Engineer: The target is a bacterial DUF4180 domain-containing protein, and the site is a mostly helical part of its surface. The binder is a 70-residue miniprotein.

Target sequence: MNITVNEKDGSRVAVISSDSLIIKNVDDALDLLADVHYNHGCDKMLVRKENIVEDFFELSTRLAGEILQKYTNYQMAIAIVGEFGSYNSKSLNDFIYECNQGKKIVFRSTEEEALEALHSID

Starting binder: MSASSRERRRRELIEILQIAVRGYFIFAEIFDEASKGASGEEKEFFDAEARRLVAEMKATYARLVEVVNQ

Structure prediction before any mutation:
Amino acid sequence: MNITVNEKDGSRVAVISSDSLIIKNVDDALDLLADVHYNHGCDKMLVRKENIVEDFFELSTRLAGEILQKYTNYQMAIAIVGEFGSYNSKSLNDFIYECNQGKKIVFRSTEEEALEALHSID
Amino acid sequence: MSASSRERRRRELIEILQIAVRGYFIFAEIFDEASKGASGEEKEFFDAEARRLVAEMKATYARLVEVVNQ
């Protein structure tokens, strides 16, 4: 796992790169949050869909709800980069749409768009 | 721990609890809005998640009131 910091006008985003799953459960997500915050000084992160266990994208597992609610409570903004239409899930699409109406939890198709969204947060 | 140190820790806890209350509310609203476009088992799931988050919000608010009143 490699973490680099993308910085624009004082806004700092931790960009997560890995060949493997990073977030497999709530504990992994909290470990990543702590690493990003304490070791890299970031309250914003970018993660690729491929680094997150597929159960996250099945809302009935409650994994997405629990992880993202904790990130919200700890003021960690997150962008998830990837293609989400292939799941053919109305519930996932509705959830993504509602997250995207805010600023702290965003789903984008490209890293460039995700960084733009994260750097727009005050 | 000094008196000024205890008061700073208390203020930090209050801030943490206030942020958590807002976070639960925001996330409950996400599920509530998703529920409006849903039906059947999907709607039941979203409604249940929204209710759970509101309950967490209320419990956290009660804790906040306790800390404020110490």

Analyst: All structures and binding outcomes here are computed predictions rather than measurements. Each design is compared with the baseline, the best so far, and its changes carry forward only if it comes out ahead.

Engineer: What does I16F do in the binder's first helix?

Analyst: Predicted binding is improved, making this the baseline. Ile16 has no consistent partner, whereas Phe16 rests against target Tyr74. The larger ring probably reaches an aromatic neighbour that isoleucine misses.

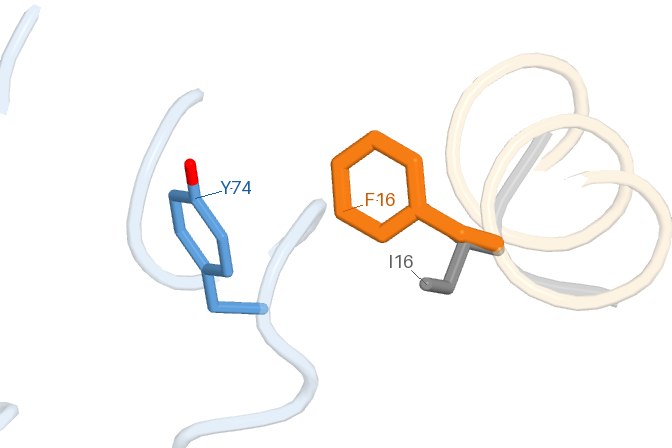
I16F is shown with the old side chain in gray, the new one in orange and target Tyr74 in blue. Throughout, dashed lines are the polar contacts of just the one model drawn; the text counts only contacts that most of the models share.

Engineer: And F46S, E49D and L53F together in the second helix?

Analyst: That design comes out far behind in the prediction, with no reliable placement on the target. In the baseline, Phe46 touches target Leu59 and Ser91, Glu49 forms a salt bridge with target Arg62, and Leu53 meets target Gln69. Losing a ring, shortening the acid or adding bulk could each be responsible.

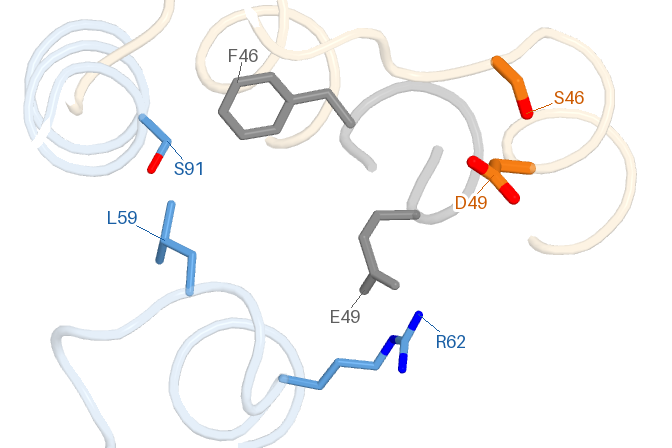
F46S and E49D are overlaid on the earlier pose beside target Leu59, Arg62 and Ser91.

Engineer: How about F31L in the first helix?

Analyst: The modelled interaction gets much weaker. Phe31 lies against target Phe95, and leucine may be a poor substitute for that aromatic pairing, though the new pose is too uncertain to tell.

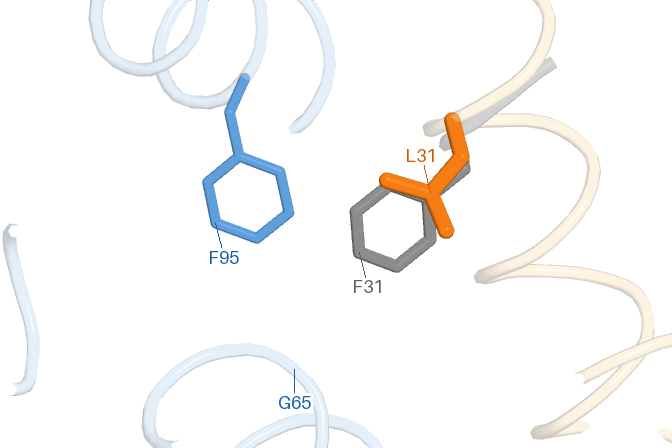
F31L appears with target Gly65 and Phe95.

Engineer: What happens with F45M in the second helix?

Analyst: Predicted binding is reduced. Phe45 covers target Leu59, Ser60 and the loop residue Arg62. Methionine's contacts are unresolved, but a flexible chain may cover that patch less well than a flat ring.

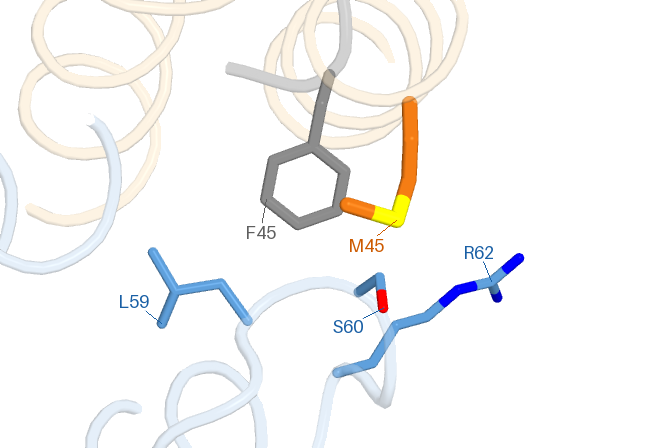
F45M is drawn beside target Leu59, Ser60 and Arg62.

Engineer: What about F16I, A34G and E42D, across both helices?

Analyst: The combination is predicted to be deleterious, and its pose is uncertain. It removes the ring that meets target Tyr74 and the methyl that grazes target Asp94 and Glu98. It also shortens binder Glu42, which hydrogen-bonds to target Ser91. Glycine may loosen the helix, but no change can be singled out.

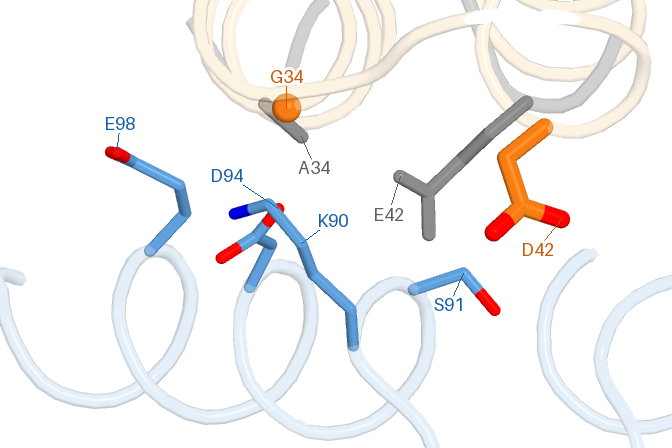
E42D and A34G appear with target Lys90, Ser91, Asp94 and Glu98.

Engineer: And F46I?

Analyst: Predicted binding is greatly reduced, and no dependable pose emerges. Isoleucine is hydrophobic too, but its short, branched shape probably cannot reproduce the ring's fit against target Leu59 and Ser91.

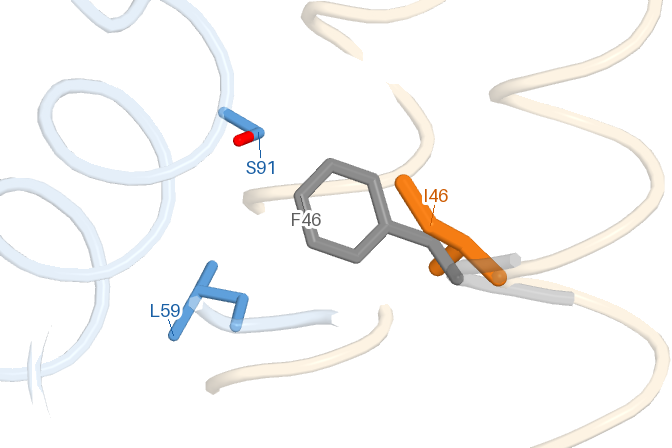
F46I is overlaid on the earlier pose with target Leu59 and Ser91.

Engineer: How does F45R fare?

Analyst: It comes out far behind in the prediction. Its contacts cannot be assigned, but it puts a positive charge where the ring lay against target Arg62. Repulsion could explain why it costs more than methionine.

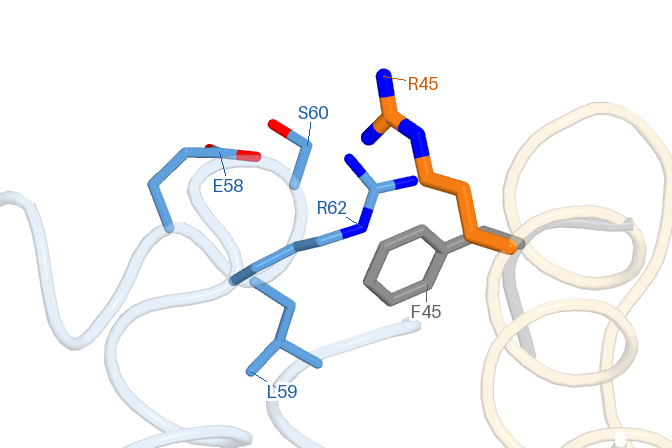
F45R is overlaid on the earlier pose with target Glu58, Leu59, Ser60 and Arg62.

Engineer: What does E42F do, early in the second helix?

Analyst: The modelled interaction gets far weaker, and the placement becomes unreliable. Glu42 hydrogen-bonds to both the backbone and side chain of target Ser91. Phenylalanine cannot, and likely suits this polar spot poorly.

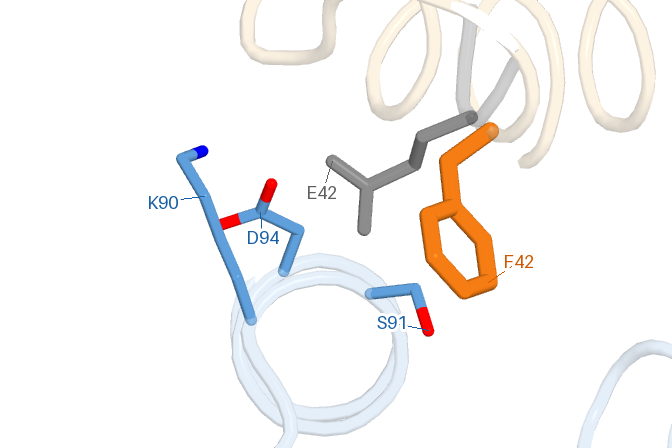
E42F is shown with target Lys90, Ser91 and Asp94.

Engineer: And L53Q, further along that helix?

Analyst: It comes out ahead in the prediction and joins I16F in the baseline. Leu53 sits against target Gln69, while Gln53 only brushes it, and binder Phe27 loses touch with target Gly65. A polar side chain may suit this neighbourhood, but the contacts don't explain the gain.

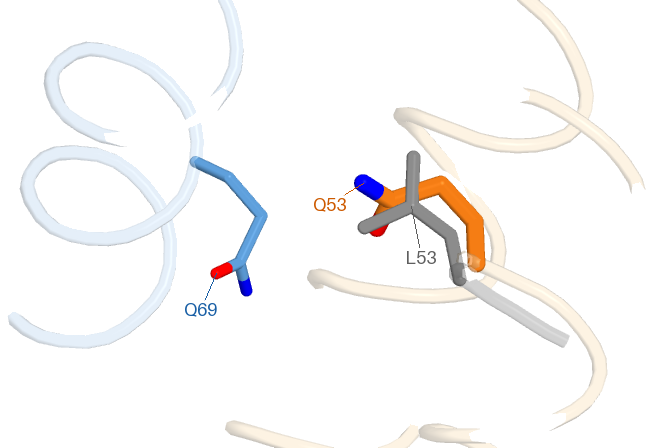
L53Q appears beside target Gln69.

Engineer: What about F16L with M57L and T60A?

Analyst: Predicted binding is reduced. Leu16 loses the contact with target Tyr74, although binder Phe46 gains one with target Phe95. Positions 57 and 60, in the binder's second helix, have no consistent target contact before or after. The lost ring is a plausible cause, but indirect effects of the other changes remain possible.

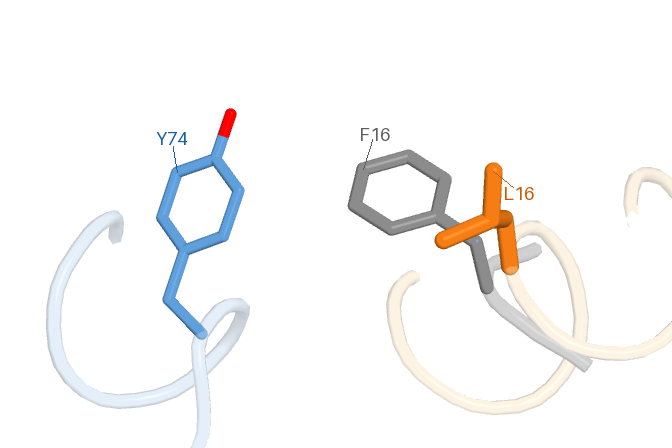
F16L is drawn with target Tyr74.

Engineer: How does I30F do in the first helix?

Analyst: It is predicted to be strongly deleterious. Ile30 nestles against target Phe95 and Cys99. A ring may be too bulky there, though there is no trustworthy pose to confirm crowding.

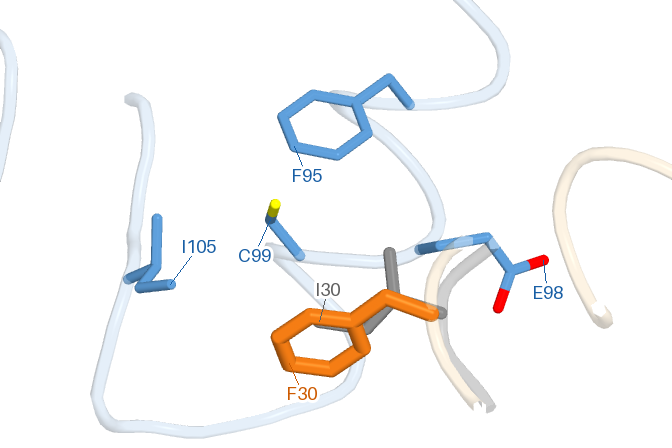
I30F appears with target Phe95, Glu98, Cys99 and Ile105.

Engineer: And A20H, F27Y and A34Y, all on that helix?

Analyst: The design falls far behind in the prediction and has no settled pose. In the baseline, Ala20 grazes target Asn73, Ala34 grazes target Asp94 and Glu98, and Phe27 sits among target Leu68, Gln69, Thr72, Phe95 and Ile105. Every change adds bulk, so crowding could arise at any of them.

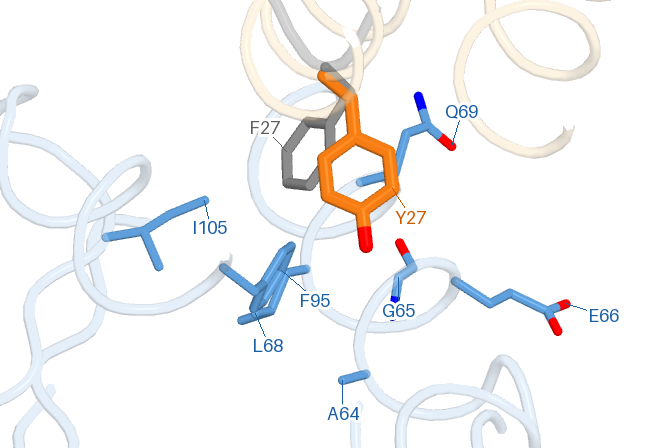
F27Y is overlaid on the earlier pose among target residues including Leu68, Gln69, Phe95 and Ile105.

Engineer: What happens with F31Y?

Analyst: The modelled interaction gets stronger, so Tyr31 enters the baseline. Like phenylalanine, it lies against target Phe95. Given the leucine result, this position seems to favor an aromatic ring, but no new contact accounts for the hydroxyl's benefit.

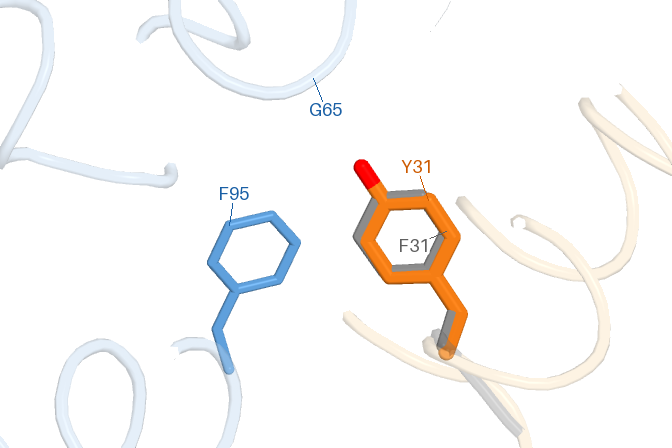
F31Y is shown with target Gly65 and Phe95.

Engineer: And G23T in the first helix?

Analyst: Predicted binding is essentially unchanged, so Gly23 stays. Glycine only skims target Gln69, Thr72 and Asn73, while threonine presses against them and hydrogen-bonds to Asn73. Binder Gln53 also gains a hydrogen bond to target Gln69. However, binder Phe16, Ile19 and Tyr24 lose target Tyr74, Gln75 and Gln69, respectively, which may cancel the gains.

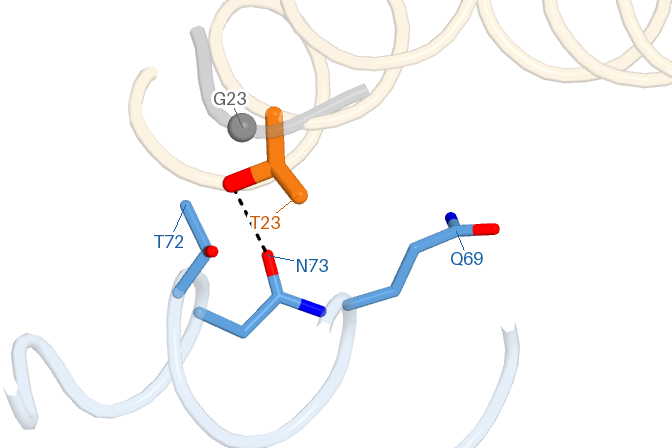
G23T appears with target Gln69, Thr72 and Asn73.

Engineer: What about F46L?

Analyst: Predicted binding is sharply reduced. Phe46 rests on target Leu59, Ser91 and Asp94, while leucine hardly reaches Leu59 and Ser91. Despite some gains elsewhere, binder Phe27 loses target Phe95, and binder Gly37 and Glu42 lose target Lys90. As with isoleucine, the smaller side chain seems unable to fill the ring's place.

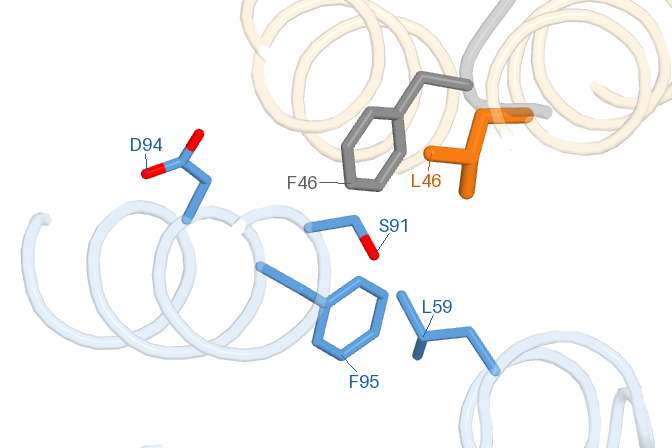
F46L is drawn with target Leu59, Ser91, Asp94 and Phe95.

Engineer: How does E33T fare, late in the first helix?

Analyst: It is predicted to be highly deleterious. Both side chains touch target Glu98, and threonine removes a close pairing of negative charges. Yet binder Phe27, Ile30 and Ala34 lose target Thr72, Cys99 and Asp94, respectively. That lost packing may outweigh the charge relief, perhaps because threonine suits helices less well.

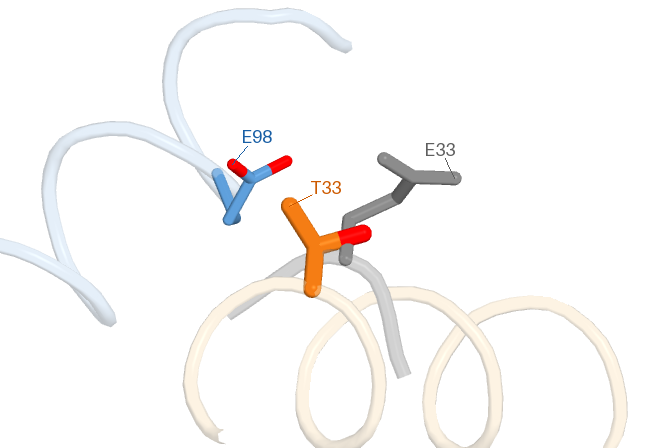
E33T appears beside target Glu98.

Engineer: And Y24L in the same helix?

Analyst: The modelled interaction gets much weaker. Leucine keeps tyrosine's contact with target Gln69, while binder Phe27 loses target Thr72. The broad ring may help seat the helix, but the contacts hardly explain so large a drop.

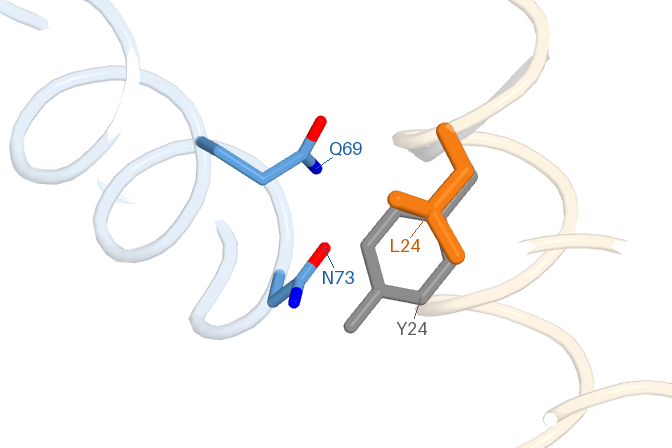
Y24L is shown with target Gln69 and Asn73.

Engineer: What do F16Q, F27L and E42D do together?

Analyst: They come out ahead in the prediction, and all are kept. Gln16 gives up target Tyr74. Leu27 keeps target Leu68 and Gln69 but loses Thr72, Phe95 and Ile105. Asp42 still touches target Ser91, without the hydrogen bond or the contact with target Lys90, and no longer sits close to the like charge of target Asp94. Meanwhile, binder Ala20 and Tyr24 settle against target Asn73, and the backbone of binder Gly23 hydrogen-bonds to target Thr72. A reseated helix or reduced repulsion might explain the gain, but no single change can take the credit.

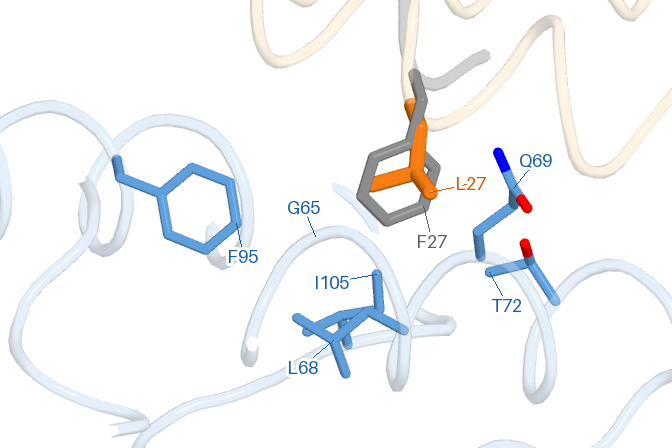
F27L appears with target Gly65, Leu68, Gln69, Thr72, Phe95 and Ile105.

Engineer: Which design is best overall?

Analyst: That one, with predicted binding greatly improved over the start. It carries I16Q, F27L, F31Y, E42D and L53Q.

Final binder: MSASSRERRRRELIEQLQIAVRGYFILAEIYDEASKGASGEDKEFFDAEARRQVAEMKATYARLVEVVNQ

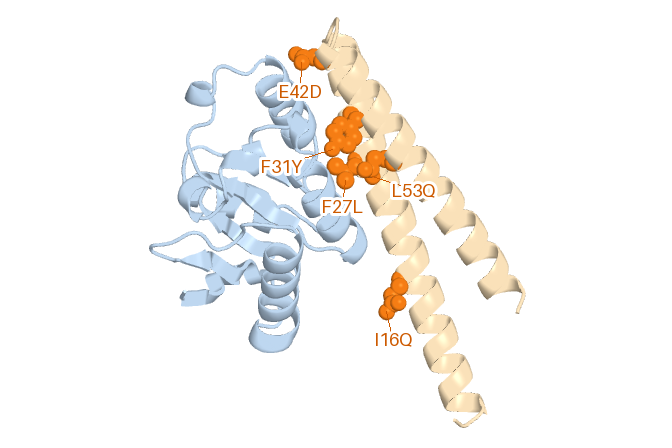
The final complex shows the target in pale blue and the binder in pale orange, with side chains that differ from the start as orange spheres.

Engineer: So what does this target want from a binder?

Analyst: The predictions favor aromatic rings around target Leu59 and Phe95, supplied by binder Phe45, Phe46 and Tyr31, with the more compact Ile30 alongside. They also favor binder Tyr24 against target Gln69 and Asn73, and binder Glu33 over threonine despite the nearby target Glu98. Binder Glu49 keeps its salt bridge to target Arg62, though its contribution is never isolated.

At binder position 42, the favored designs place an acid beside target Ser91. Binder positions 16 and 27 look more adaptable, since both can give up their rings in one favorable combination, and glutamine is preferred to leucine at 53. The predictions argue against aliphatic replacements for the binder's rings at 24, 31, 45 and 46, a positive charge at 45, and a bulky ring at 30 or 42.